# Mutating a minibinder against an Asgard redox-active protein

The target is a redox-active protein from the Asgard group.

Target sequence: MSDIINEAKKYWENGFNCSQAAACGILDYYGYKQQSNVLKKALLPFGGGIGERSICGSLTGALAGLSSILHERGIEKDTIYKMTKKLKERFKEEIGTLYCKEILLEFTLPDGSIEFNTPGRRKTCDNTVFQAVSIVKEIIDAL

Starting minibinder: NFYEFIRRNPEFREQLYELRRMRREVDENADEDDEESEELFREYWAARRAFISDPETQALLRELQ

In silico complex, binder last:
Amino acid sequence: MSDIINEAKKYWENGFNCSQAAACGILDYYGYKQQSNVLKKALLPFGGGIGERSICGSLTGALAGLSSILHERGIEKDTIYKMTKKLKERFKEEIGTLYCKEILLEFTLPDGSIEFNTPGRRKTCDNTVFQAVSIVKEIIDAL
Amino acid sequence: NFYEFIRRNPEFREQLYELRRMRREVDENADEDDEESEELFREYWAARRAFISDPETQALLRELQ
């Protein structure tokens, strides 16, 4: 039922960051294993909002996975922009923001750093991965 | 300084602390696999989404840098 989520979990629960997990889960789900192996390496630096708590890694991974699939299916550049814009809009609707530091706002310590080692922080990031890959599935399936 | 920011913005601080309270309740029920724990997470997530997406919250966060 959430088969794409289970594909992302194979990475997310095995030491990969949110960007790697979202992209590779999406690509594996649709049978793009070769592209999944490439993006697994390429997306390592995108965790933690590119290490800066900027754009959420789940979103950057999902964008990469979606764009890769659309290109492989011969989708035109302008349509790929429209579909990736839809992903960003739907992600913002569900999560409330695109930015890691805002997503994790409630875990911010008095000095401005983020308290990483809490079950709530992990569960928050879990949901960003699951929502990102689910949105991509909806977008691709509607083609 | 995040501490000074939340002291200057008491309504923001109250909302943040309410989210933290809701999160602790979710965390305390994390091992439960029932509808009550799912409802707690859903309520928490909805409250969190509403707070973060609020234009007033966004304006304040831009000041925080």

All structures and effects on binding here are computed predictions, presumably reasonable but never measured.

## 1. Q65->Y

The binder's last residue, Q65, only grazes target K101. With tyrosine there, predicted affinity is about level, and the starting design remains the running best. The ring rests against K101, but contact from a terminal loop seems to add little.

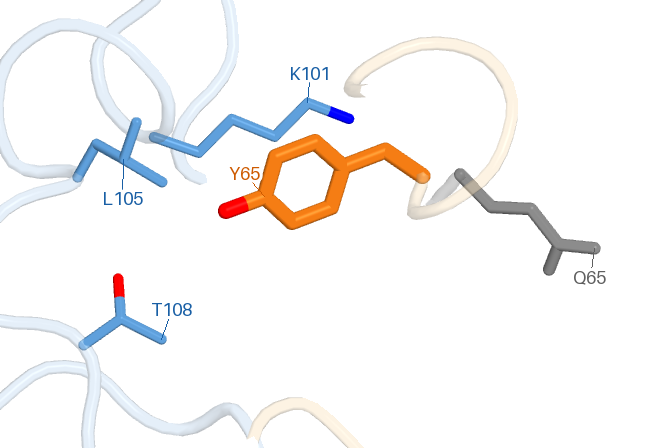
Q65->Y near target K101, L105 and T108, with the old side chain gray, the new one orange and target residues blue. In every panel, a dashed line is a polar contact in that particular model; the text goes by what most predictions agree on, which may be fewer bonds.

## 2. N1->Y/R20->D/W45->Y

Binder N1 brushes target P110, while R20 in helix 2 hydrogen-bonds to the backbone of target E106 and T108. W45 in helix 3 bonds to target E94 and lies against I95, T124 and N127. Predicted affinity falls sharply, and no reliable pose emerges. Aspartate is probably too short for those backbone bonds and may repel E106, though the other mutations could contribute.

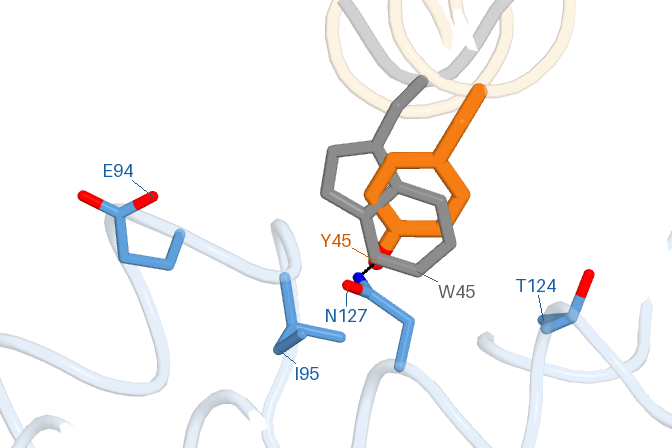
W45->Y with target E94, I95, T124 and N127.

## 3. F12->L/W45->M/Q65->E

This candidate replaces the binder's F12 ring on target L105, its W45 ring beside target E94 and I95, and its Q65 near target K101. It is a far poorer predicted binder, with no dependable placement on the target. Giving up both aromatic side chains may remove too much hydrophobic packing.

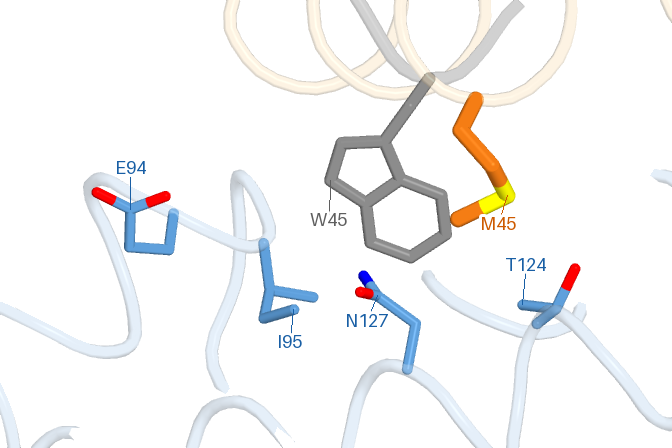
W45->M beside target E94, I95, T124 and N127.

## 4. Y44->V/R49->K

In helix 3, Y44 touches and hydrogen-bonds to target E106, and R49 forms a salt bridge with target E94. Predicted affinity rises, making this the running best.

V44 has no consistent target contact, K49 lies against target E94 and I95, and binder R48 lets go of target I103. These contacts do not explain the gain, and neither mutation can claim it alone.

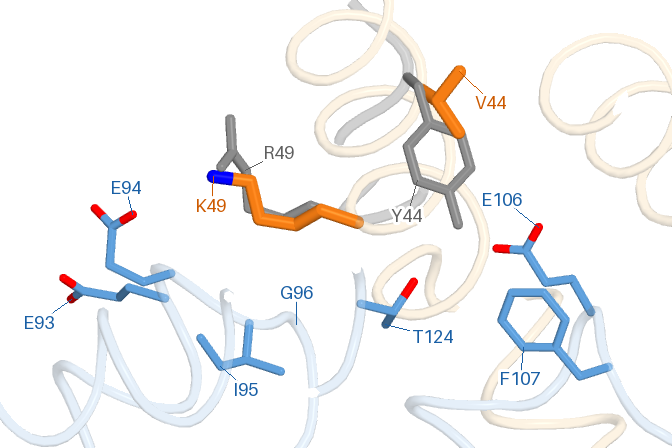
Y44->V/R49->K with target residues including E94, I95 and E106.

## 5. F12->W/R23->K/A30->V

All three positions are in helix 2. F12 touches target L105, A30 has no regular partner, and R23 pairs with target E106 while reaching F107, G120 and T124. The result is a much poorer predicted binder.

K23 keeps its neighbors without the salt bridge, and V30 skims target K123. W12 still meets target L105, but binder F51 no longer does, so the larger ring may crowd that patch.

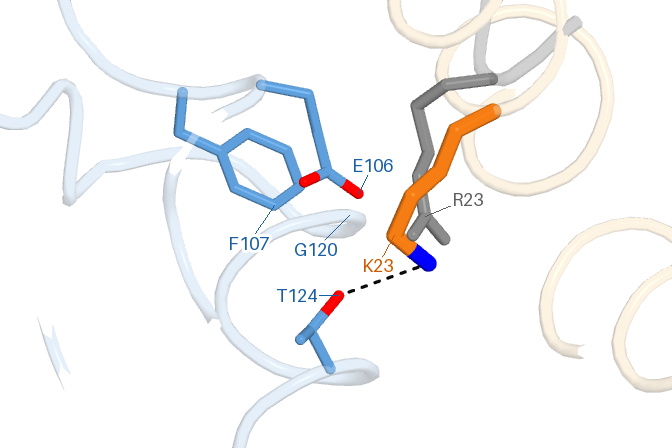
R23->K among target E106, F107, G120 and T124.

## 6. R48->D/Q65->L

R48 in helix 3 hydrogen-bonds to the backbone of target I95, and binder Q65 now rests on target K101. Predicted affinity falls steeply, and the pose becomes uncertain. Aspartate is the likelier cause, since it cannot donate that bond and brings negative charge toward an acidic surface.

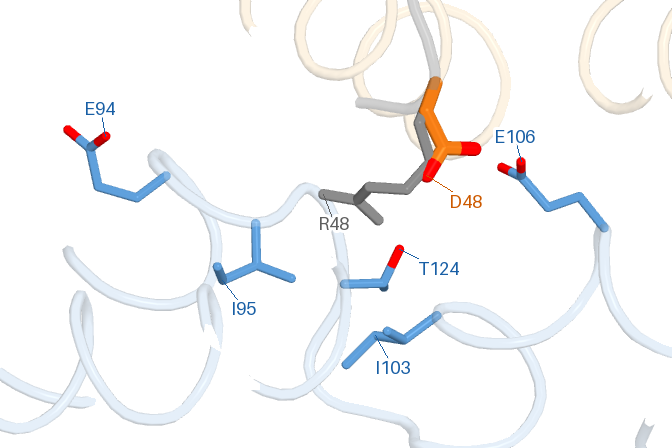
R48->D with target E94, I95, I103, E106 and T124.

## 7. Q58->R

Q58 in helix 4 hydrogen-bonds to target E102. Arginine leaves predicted affinity essentially unchanged and is not kept. It forms a salt bridge with E102, while binder S53 leaves target G96. The cost of pulling charged groups out of water may cancel the added attraction.

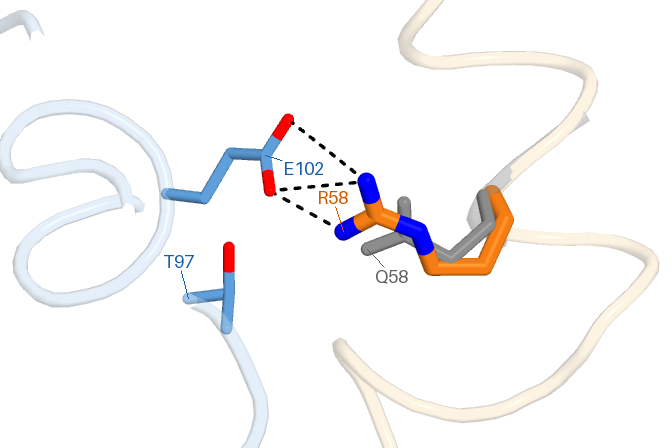
Q58->R near target T97 and E102.

## 8. F51->I/Q58->I

F51 in helix 3 leans on target L105, and binder Q58 bonds to target E102. This candidate is about as good a predicted binder as the running best, which stands. I51 scarcely reaches L105, I58 sits against E102, and binder R62 gains a salt bridge to that glutamate. The new pairing may offset the lost contacts.

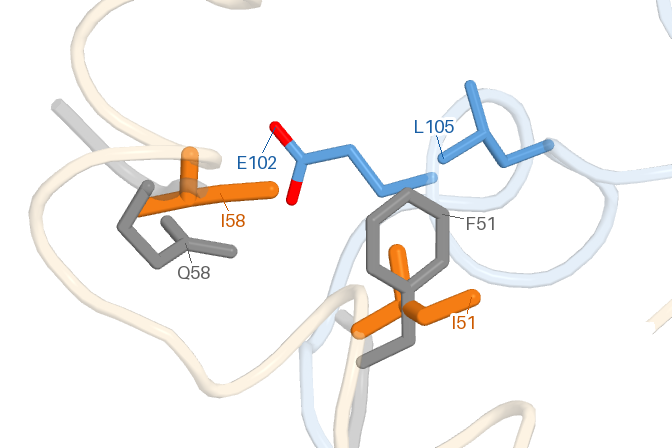
F51->I/Q58->I with target E102 and L105.

## 9. F12->Y/S53->L

Binder F12 contacts target L105, and S53 in helix 3 lies on target G96. Changing both brings a large fall in predicted affinity.

L53 still meets G96, but Y12 hardly touches L105, and binder Y3 loses its backbone bond to target P110. The added hydroxyl may suit a hydrophobic patch poorly, or the bulkier leucine may shift the binder.

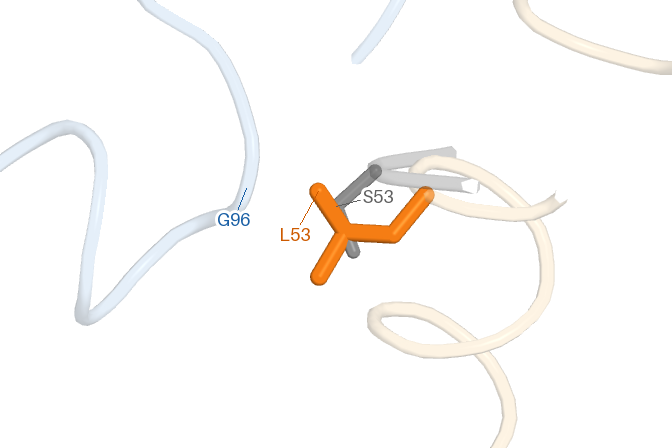
S53->L beside target G96.

## 10. R48->N/L61->F

Binder R48 bonds to the backbone of target I95, while L61 in helix 4 touches target E102 and L105. The pair of mutations makes a far poorer predicted binder.

N48 bonds to the backbone of target I103 instead, F61 keeps both neighbors, and binder I52 leaves target G96. Arginine's reach and charge may be missed, but these modest contact changes explain little.

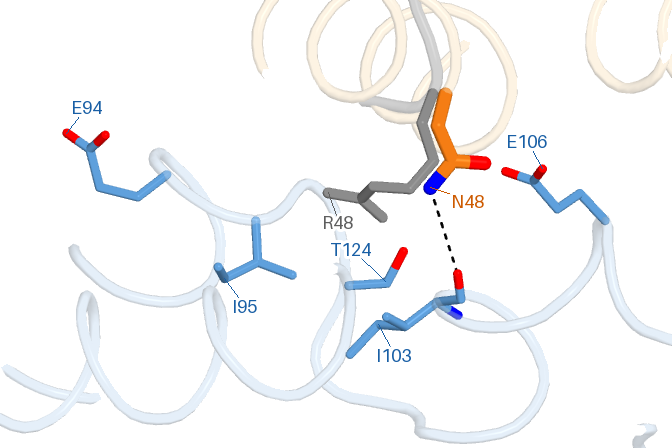
R48->N among target E94, I95, I103, E106 and T124.

## 11. F41->L/K49->L

Along helix 3, F41 rests against target K123 and N127, and K49 against target E94 and I95. With two leucines, predicted affinity falls a long way. L41 makes no lasting contact, L49 retains only I95, and binder W45 slips off I95. Leucine probably lacks the ring's reach at 41, and it offers no positive charge near E94.

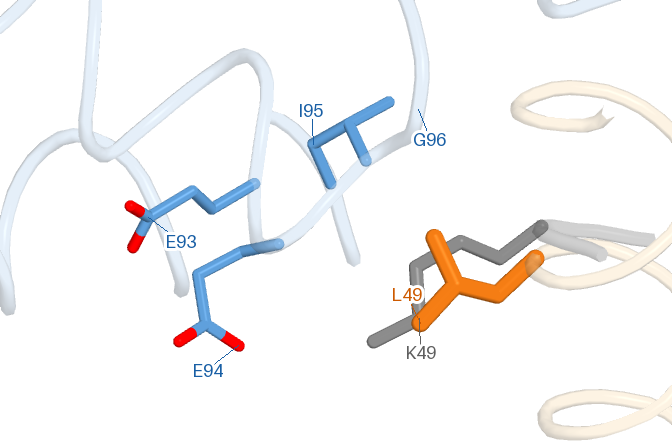
K49->L with target E93, E94, I95 and G96.

## 12. L16->Q/L19->M/Q65->N

L16 and L19 in helix 2 both lie against target E106, and binder Q65 touches target K101. This is a much poorer predicted binder.

Q16 bonds to the backbone of target L105 and T108, while binder R20 loses its own T108 bond. M19 only brushes E106, and N65 has no stable contact. The new hydrogen bonds may not repay the lost leucine packing.

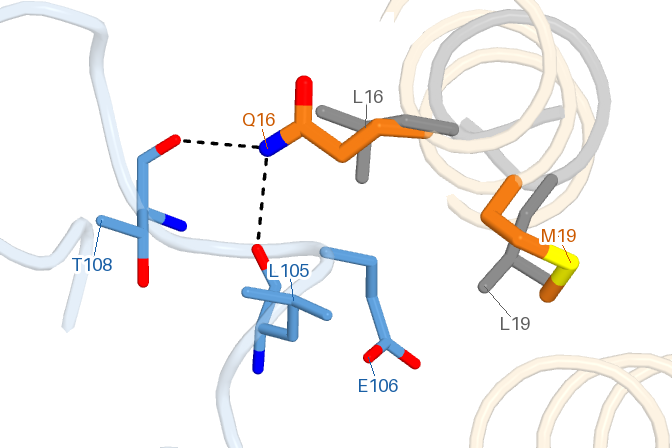
L16->Q/L19->M near target L105, E106 and T108.

## 13. V44->L

Binder V44, carried from candidate 4, has no consistent contact with the target. Leucine gives a better predicted binder and joins the running best.

L44 reaches target E106, binder F41 adds target T124, and binder E38 pairs with target K123. Binder R23 moves its salt bridge from target E106 to E115. The longer aliphatic side chain plausibly fills space that valine leaves open, although the surrounding rearrangement may matter as much.

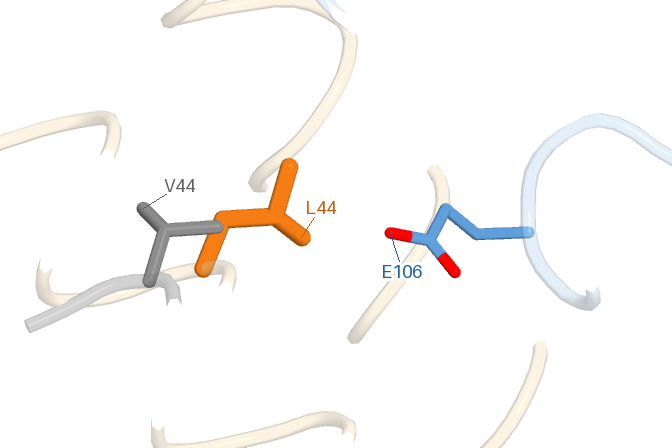
V44->L beside target E106.

## 14. F41->W/R48->K

Binder F41 covers target K123, T124 and N127. Binder R48 now bonds to the target's I103 backbone and T124, and forms a salt bridge with E106. Predicted affinity falls.

W41 keeps only K123, and K48 keeps the I103 bond and salt bridge but loses T124 and the close packing. Both mutations preserve chemical class, which suggests that shape matters at one or both sites.

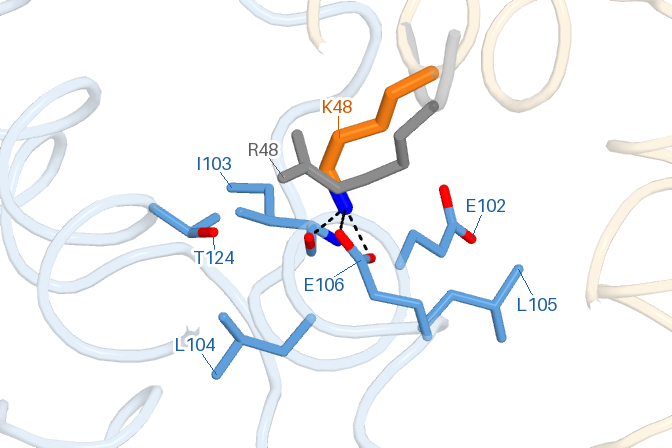
R48->K with target residues including I103, E106 and T124.

## 15. F2->Q/F41->N

F2 in helix 1 sits on target L105 and T108, and binder F41 on target K123, T124 and N127. Predicted affinity falls heavily, leaving no trustworthy pose. Polar amides presumably cannot replace the rings' packing, though their separate effects are unknown.

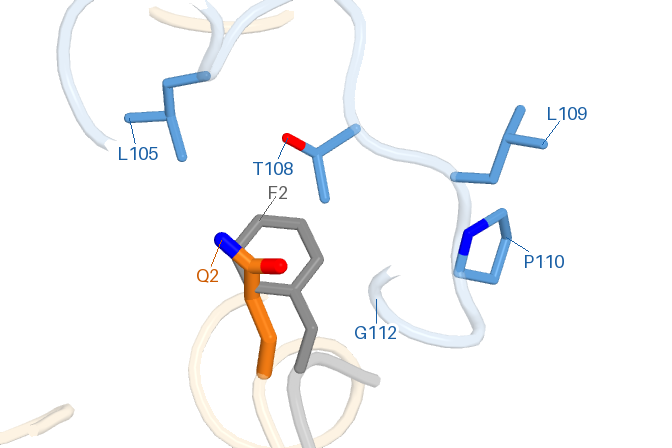
F2->Q near target L105, T108, L109, P110 and G112.

## 16. F51->T

Binder F51 rests on target L105. Threonine alone makes a far poorer predicted binder that cannot be placed with confidence. Since isoleucine is tolerated alongside Q58->I in candidate 8, this position seems to need hydrophobic bulk more than a ring.

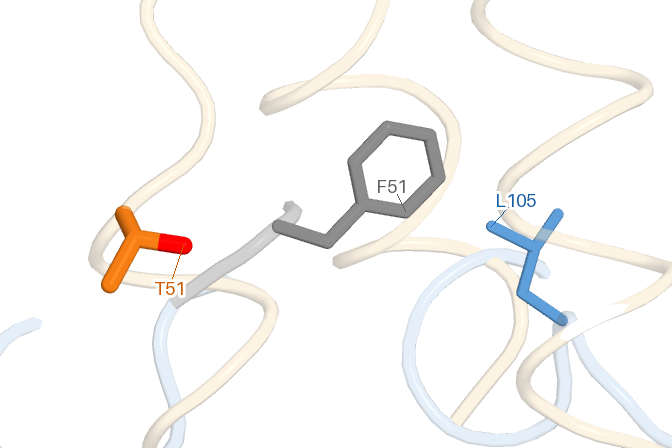
F51->T laid onto the earlier design's pose, beside target L105.

## 17. R23->A/E35->A/W45->H

Binder R23 touches target E106 and F107 and pairs with E115. In helix 3, E35 has no regular target partner, and W45 lies against target I95, T124 and N127. Predicted affinity rises, and all three mutations are kept.

A23 still touches F107, A35 stays out of contact, and H45 meets I95 while bonding to the backbone of target E94. Binder L16 regains target E106 as binder L44 leaves it, and binder V26 reaches target K123. Smaller side chains may let the helices settle more favorably, but no single mutation can be credited.

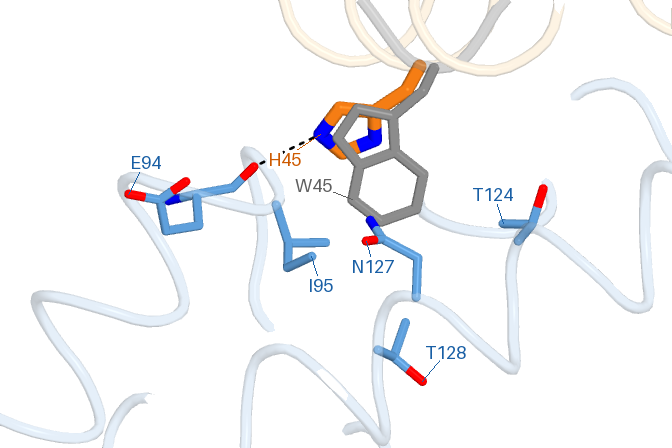
W45->H with target E94, I95, T124, N127 and T128.

## The final design and what this target wants

Candidate 17 is the overall best, a far better predicted binder than the start. It carries R23->A/E35->A/Y44->L/W45->H/R49->K.

Final sequence: NFYEFIRRNPEFREQLYELRRMAREVDENADEDDAESEELFRELHAARKAFISDPETQALLRELQ

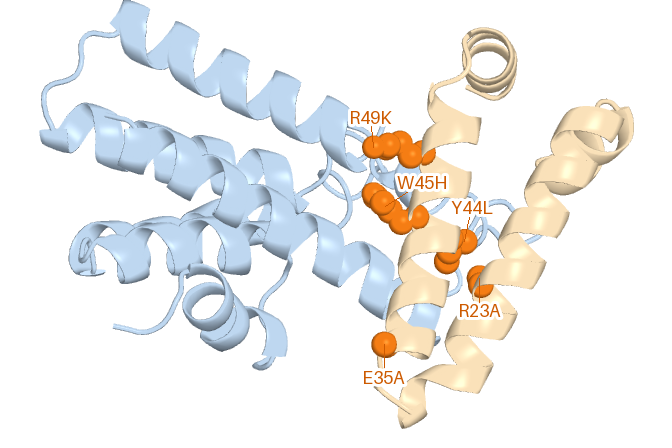
The final complex, with the target pale blue, the binder pale orange and side chains that differ from the start as orange spheres.

The predictions favor hydrophobic cover for target L105, supplied by binder F2, F12, L16 and F51. The clearest evidence is at 51, where a small polar residue is costly by itself. They also favor phenylalanine at binder 41, against target K123, T124 and N127, although it is only ever changed alongside another position.

Among polar contacts, the predictions favor long donors that reach the target's backbone: binder R20 to target E106 and T108, and binder R48 to target I103, with a salt bridge to E106. Binder Y3 adds a backbone bond to target P110. Leucine is preferred over valine at binder 44, while alanine at 23, histidine at 45 and lysine at 49 do well in combinations. Binder 58 accepts varied side chains.

The predictions argue against combinations that put acids at binder 20 or 48, polar residues around target L105, or other side chains in place of phenylalanine at binder 12 and 41. An extra salt bridge is no guarantee either: adding one at 58 leaves predicted affinity level, and candidates 4 and 17 are better predicted binders despite giving one up.